The starting design was an antibody Fv modelled against a DUF721 domain-containing protein from Bacteroidota.

Target: MRKSNTENIGNLLQDFVRILNIDEKLKETKIISAWEKLVGKRISKATSNIYIRNHILYVHVSSSIVRQELSMVKEDLLMRLNTEQAEGLLDKIVIK

Starting design: VH: QVQLVQSGAEVKKPGASVKVSCKASGYTLTDGLLHWVRQAPGQGLEYMGWIFPYSDLTNYAQKFQGRVTMTRDTSISTVYMEVRRLRSDDTAVYYCATLLDDFDVWGQGTLVTVSS VL: DIVMTQSPSSLSASVGDRVTITCRASQNDSDYLHWYQHEPGKAPKLLIYAASNLAGGVTSRFSGSGSGTDFTLTISTLQPEDFATYYCLQFHGSTITFGGGTKVDIK

Here is the predicted structure of the unmutated complex.
Amino acid sequence: MRKSNTENIGNLLQDFVRILNIDEKLKETKIISAWEKLVGKRISKATSNIYIRNHILYVHVSSSIVRQELSMVKEDLLMRLNTEQAEGLLDKIVIK
Amino acid sequence: QVQLVQSGAEVKKPGASVKVSCKASGYTLTDGLLHWVRQAPGQGLEYMGWIFPYSDLTNYAQKFQGRVTMTRDTSISTVYMEVRRLRSDDTAVYYCATLLDDFDVWGQGTLVTVSS
Amino acid sequence: DIVMTQSPSSLSASVGDRVTITCRASQNDSDYLHWYQHEPGKAPKLLIYAASNLAGGVTSRFSGSGSGTDFTLTISTLQPEDFATYYCLQFHGSTITFGGGTKVDIK
């Protein structure tokens, strides 16, 4: 009887962990999807790779001019992302 | 063909304001930064600031803080640059410009003359 | 703030000469330096972007080099259409600064 309740609690905790991992991935997907809305289609098209690691948004761009322009605006973009989509999740943006 | 077309020349008195327009065609105004640069007679190029029309972000060179405002109307593909409290040393040709990958596009320039 | 020191401020040269113009930033390491050609009465024209990349439609007589604080524009074989004023432009973060210019005059 007690062992049965313990196994049920263990399974529920495993389900919670799975749900939290999915929720975290959905948040990351939302943040990455918001990128196009923040910078427009042309700058988004020049983005060759975008991902989040350790609370840092990494943005790889194929053009040195786009990299320069993004570096000029990245602090304002970080603030908007954290306010609207990331809920303070991001510490900084790195443009490569 | 990408073009930036600016409003015509203006003559102003000291203390007035001037608002120069810059209309984009052949590309989407919201795809990158638009820069403002001026050149006074006999002087070099002087950077004034930039606007990112998509996000309505601006940055002004320190010399122009508090006197310059840049705005946009994306529905007509136009950016505006306003200089307030004009002085005679604001007499210059004013340019808007954008950088696109491996080339730039400049407006034709707008002569603003400030004289009493 | 960042100061761009461009040298020389002017030079006289003959058609066919090799011309070298330098730009030095007062601080900071940056490869976001551009070179512009400017004739009075016309808009500036991009020659070199990001220190060393030739802009579209620009003759290969122009080349750029350098990194960090020291940058060089070279015109390998000066032509009559190259007599103009040349400017470096540096983008560092949100700070943008032109050099003082180098006027290239016919000798």

All structures and effects here were computed, and none was confirmed by experiment. Binder residues carry H: (heavy) or L: (light) and are numbered sequentially along each chain; target residues have no prefix.

The binder sat on a mostly helical surface. H:L33, H:W50, L:F91 and L:I96 gathered around M72, while L:Y32 and L:H34 met Q68. In CDR-H2, H:Y54 lay across K37 to G40, and H:S55 hydrogen-bonded to L38 and R80. H:D31 and H:D101 engaged R42.

## Variant 1

The H:S55->D variant was predicted to lose affinity. Aspartate formed a salt bridge with R80 but gave up serine's hydrogen bond to the L38 backbone. A carboxylate cannot donate to a backbone carbonyl, and the new charge pair apparently did not compensate.

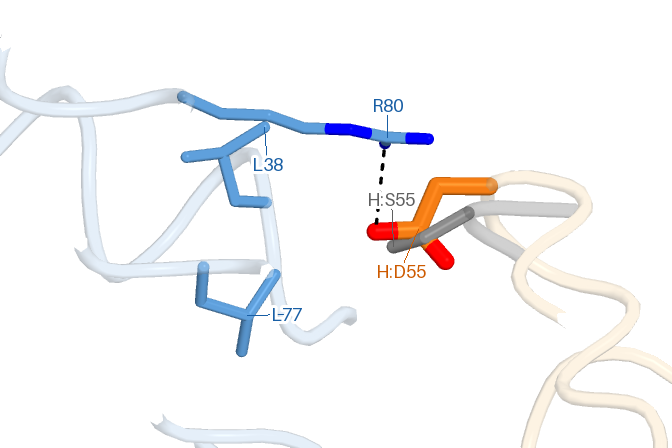
H:S55->D near L38, L77 and R80, with the old side chain gray, the new one orange and the target blue. Dashes in these pictures mark polar contacts in a single prediction; a bond that most other predictions lack is treated as absent in the text.

## Variant 2

With H:Y54->N and L:S94->K applied, predicted binding went up. Asparagine replaced tyrosine's packing and K37 backbone bond with a hydrogen bond to the L38 backbone, while lysine only grazed M72 and E75. Neither substitution could be credited from this comparison alone. Both entered the working design.

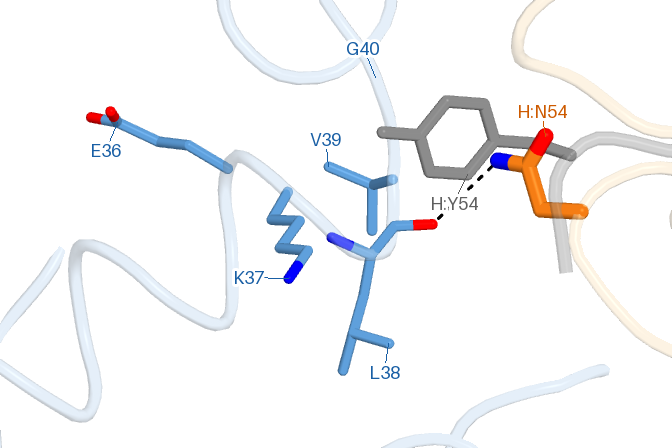
H:Y54->N beside target residues E36 to G40.

## Variant 3

H:L100->F registered as possibly neutral for predicted affinity. Phenylalanine rested against R42 as leucine had, so the larger ring seemed to add little. Leucine stayed.

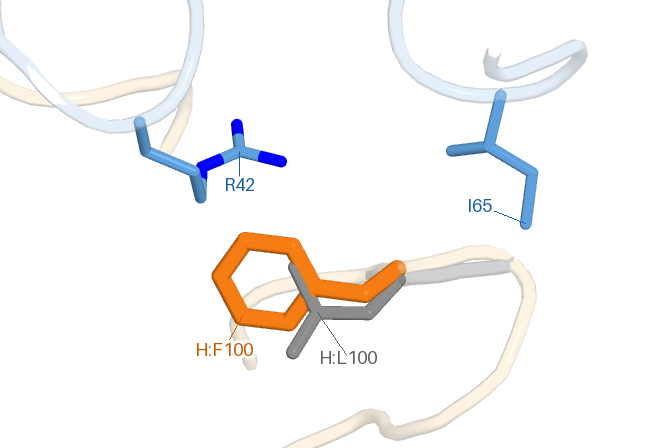
H:L100->F with R42 and I65.

## Variant 4

There was reason to expect weaker binding from L:Y49->N with L:K94->Y. Framework position L:49 only brushed S64 with either residue. The new tyrosine packed against M72, while H:L33 lost its contact there. Removing a positive charge near E75 may have mattered, but the pair could not be separated.

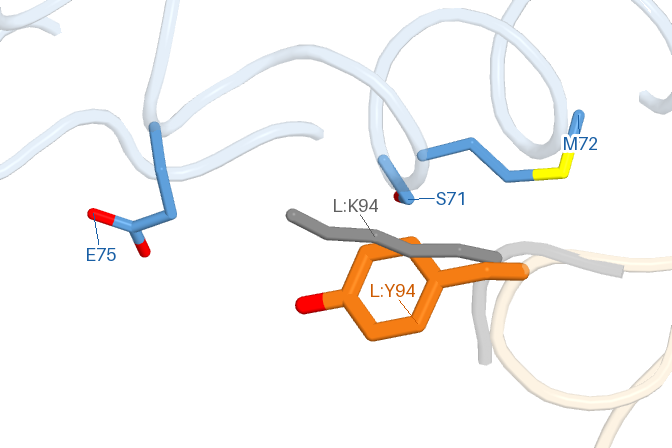
L:K94->Y with S71, M72 and E75.

## Variant 5

Predicted affinity stayed about the same for L:S30->T with L:Y32->D, and neither was kept. Position L:30 had no lasting target contact either way. Aspartate retained tyrosine's packing on Q68 and added a hydrogen bond, suggesting the ring was dispensable.

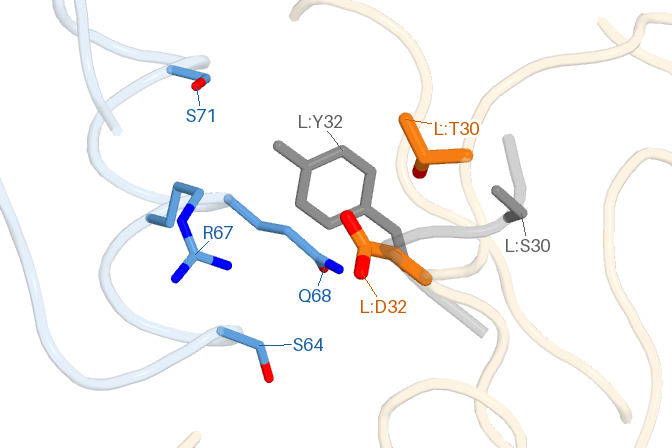
L:Y32->D and L:S30->T with S64, R67, Q68 and S71.

## Variant 6

The L:F91->H variant gained predicted affinity and became the working design. Histidine kept phenylalanine's packing on Q68 and M72 but left E69; nearby, H:L33 reached V73 and H:H35 reached M72. A smaller, polar ring may suit a site shared by glutamine and methionine, though the contacts did not settle why.

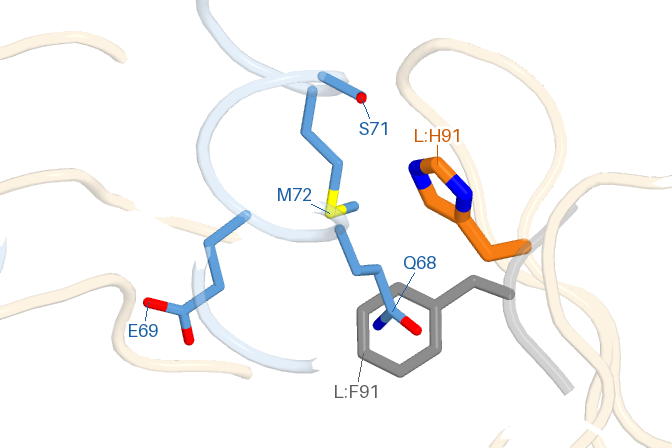
L:F91->H with Q68, E69, S71 and M72.

## Variant 7

When H:G32->P was applied, predicted binding went down. Like glycine, proline scarcely reached R42 and E69, but neighbouring H:D31 lost its backbone hydrogen bond to R42. Proline's constrained backbone plausibly disturbed CDR-H1.

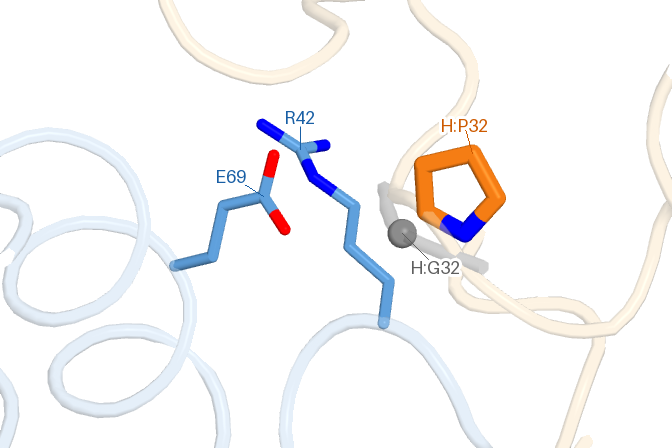
H:G32->P with R42 and E69.

## Variant 8

H:T30->S was marked as possibly making no difference to predicted affinity, and was not retained. Threonine had only skimmed V39 and G40, and serine skimmed V39, so the missing methyl group probably had little role.

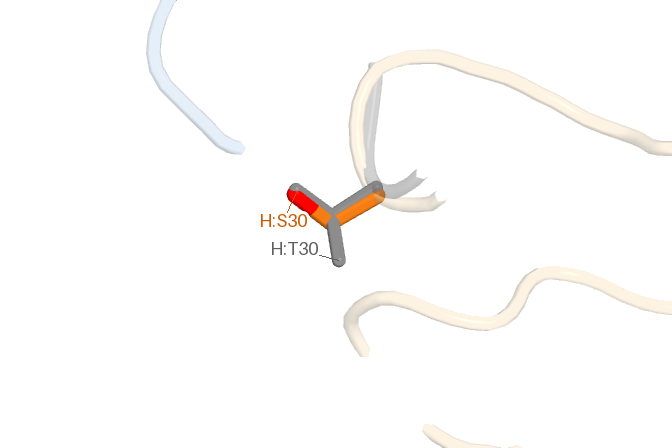
H:T30->S, with no target residue close enough to be drawn.

## Variant 9

H:S55->N with L:K94->S was expected to weaken binding. Asparagine kept the L38 hydrogen bond but lost the backbone bond to R80. L:K94 had by now formed a salt bridge with D76, whereas serine made no lasting contact. Either loss could have been responsible.

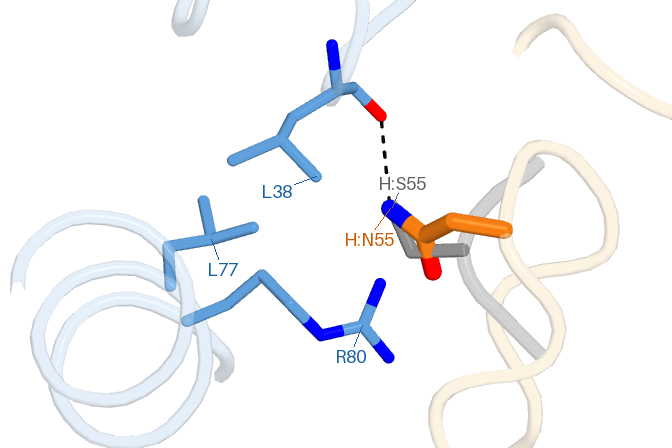
H:S55->N with L38, L77 and R80.

## Variant 10

Predicted affinity fell for L:Y32->P with L:G93->A. Proline still packed on Q68, but alanine lacked glycine's faint contact with S71 and M72. L:H34 also lost its Q68 packing and L:K94 its D76 salt bridge, suggesting that one or both backbone restrictions shifted the light-chain loops.

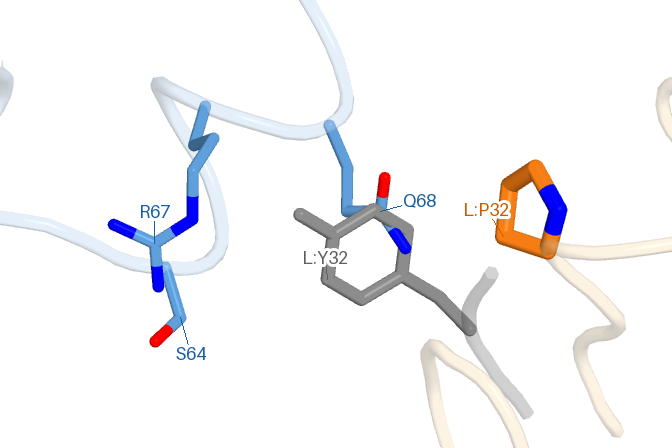
L:Y32->P with S64, R67 and Q68.

## Variant 11

The variant combining H:D31->M and H:G32->D suffered a large predicted loss of affinity. Methionine packed on V39, abandoning aspartate's packing and backbone hydrogen bond with R42. The new aspartate at H:32, where glycine had hardly met the target, formed a salt bridge with R42. That charge pair apparently could not replace the original loop arrangement.

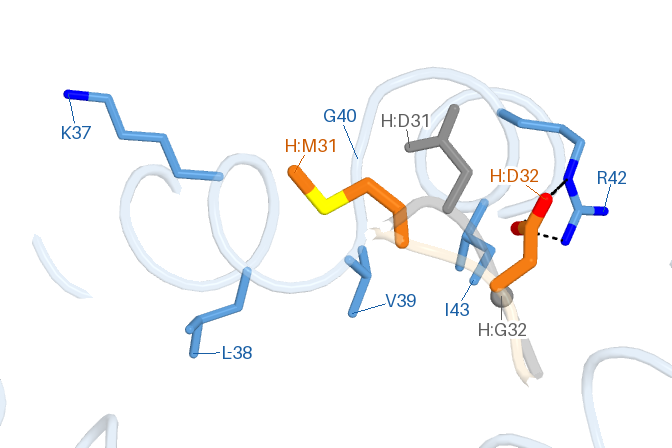
H:D31->M and H:G32->D with K37 to G40, R42 and I43, the old binder laid onto the new pose.

## Variant 12

With H:S55->R and H:L100->Y applied, predicted binding dropped sharply. Arginine packed on L38 but lost serine's hydrogen bonds and placed a positive charge beside R80. Tyrosine firmed up leucine's light contact with R42. Since phenylalanine had been tolerated at H:100, the arginine was the likelier cause.

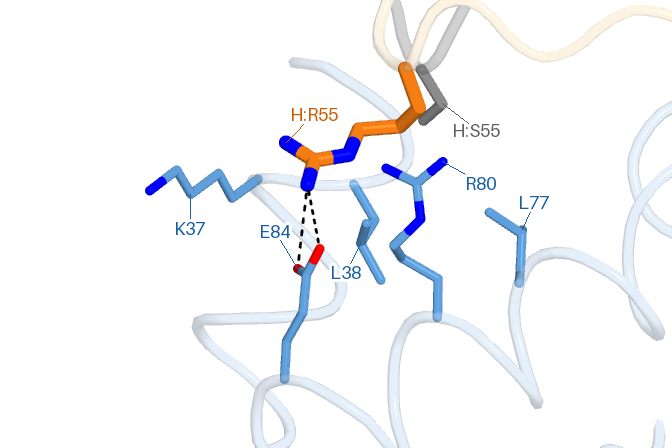
H:S55->R with K37, L38, L77, R80 and E84.

## Variant 13

H:N54->Y came up as a possible loss of predicted affinity. Tyrosine regained its packing from K37 to G40 and kept the K37 backbone hydrogen bond, but lost asparagine's bond to L38. This reversal isolated a preference for asparagine despite its lesser packing; the bulky ring may fit poorly here.

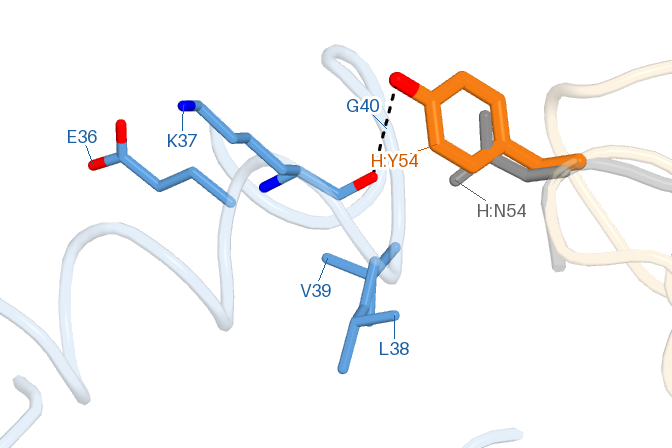
H:N54->Y beside target residues E36 to G40.

## Variant 14

There were grounds to expect stronger binding from H:G32->A with H:S55->W, and both joined the working design. Alanine, like glycine, hardly met R42 and E69. Tryptophan preserved serine's hydrogen bonds to L38 and R80 while packing against L38, V73, D76, L77 and R80. An indole can both donate a hydrogen bond and cover hydrophobic surface, making it the likelier contributor. Alanine's share remained unknown, and H:D31 also gained a bond to the K41 backbone.

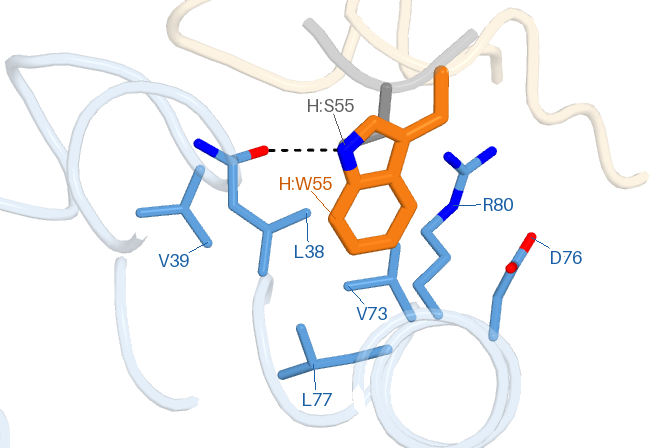
H:S55->W with L38, V39, V73, D76, L77 and R80.

## Variant 15

Predicted affinity went down for H:W55->N with L:H91->R. Asparagine kept only the L38 hydrogen bond, surrendering tryptophan's broad packing. Arginine stayed on M72 but left Q68, to which histidine had by then formed a hydrogen bond. It gained a bond to the S71 backbone and a salt bridge with E75, while approaching the like-charged K74. Either substitution could explain the decline.

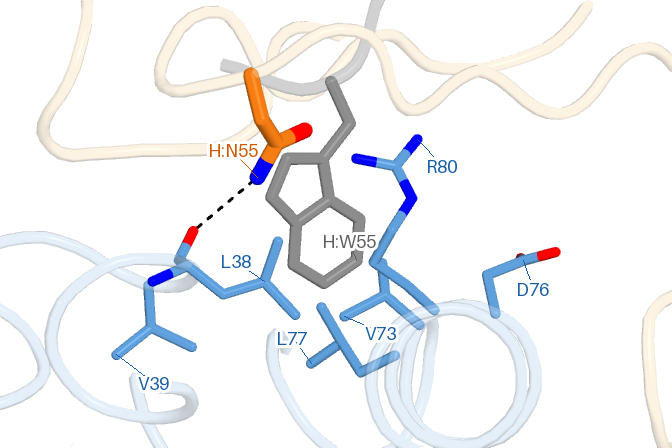
H:W55->N with L38, V39, V73, D76, L77 and R80.

## Variant 16

The variant carrying H:N54->G and L:Y32->E roughly kept its predicted affinity and was not adopted. Glycine lost asparagine's L38 hydrogen bond, and glutamate retained Q68 packing without tyrosine's bond to S71. Unless the effects cancelled, asparagine's earlier advantage probably came mostly from removing the tyrosine at H:54.

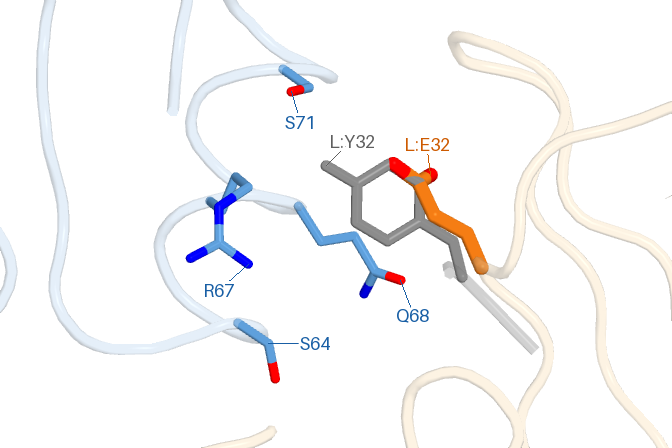
L:Y32->E with S64, R67, Q68 and S71.

## The final design

Variant 14 was the best overall, carrying H:G32->A, H:Y54->N, H:S55->W, L:F91->H and L:S94->K. Its predicted binding was far better than the starting design's, with a confidently modelled interface.

Final design: VH: QVQLVQSGAEVKKPGASVKVSCKASGYTLTDALLHWVRQAPGQGLEYMGWIFPNWDLTNYAQKFQGRVTMTRDTSISTVYMEVRRLRSDDTAVYYCATLLDDFDVWGQGTLVTVSS VL: DIVMTQSPSSLSASVGDRVTITCRASQNDSDYLHWYQHEPGKAPKLLIYAASNLAGGVTSRFSGSGSGTDFTLTISTLQPEDFATYYCLQHHGKTITFGGGTKVDIK

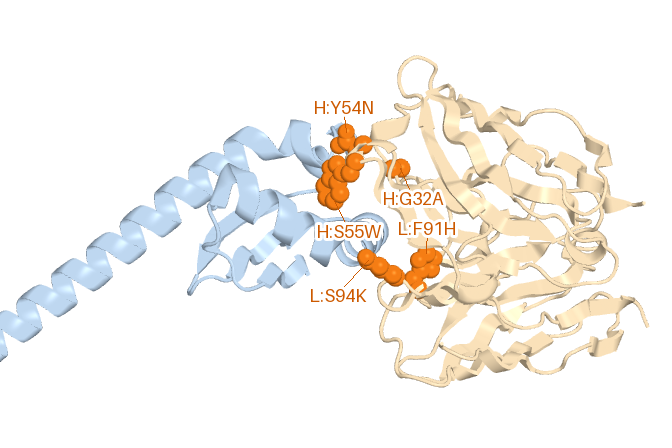
The final complex, with the target pale blue, the binder pale orange and side chains that differ from the start as orange spheres.

## What this target wanted

The modelled interface rested on hydrophobic cover for M72 and V73, from H:L33, H:W50, H:L57 and L:I96, and for I65, from H:L99 and L:Y49. Of these, only L:Y49 was varied.

The predictions favored tryptophan at H:55, spanning L38 to R80 while keeping its hydrogen bonds, and a small residue at H:54. They favored histidine at L:91, beside L:H34, for polar contact with Q68. They also leaned toward keeping H:D31 against R42, a small side chain at H:32 and lysine at L:94 near E75 and D76, though that evidence came mostly from paired substitutions. H:30 tolerated serine, H:100 phenylalanine, and L:32 acidic residues in paired variants.

The predictions disfavored tyrosine at H:54, proline at H:32, charge at H:55 and, less certainly, proline at L:32. Above all, they discouraged trading established packing and backbone hydrogen bonds for a new salt bridge.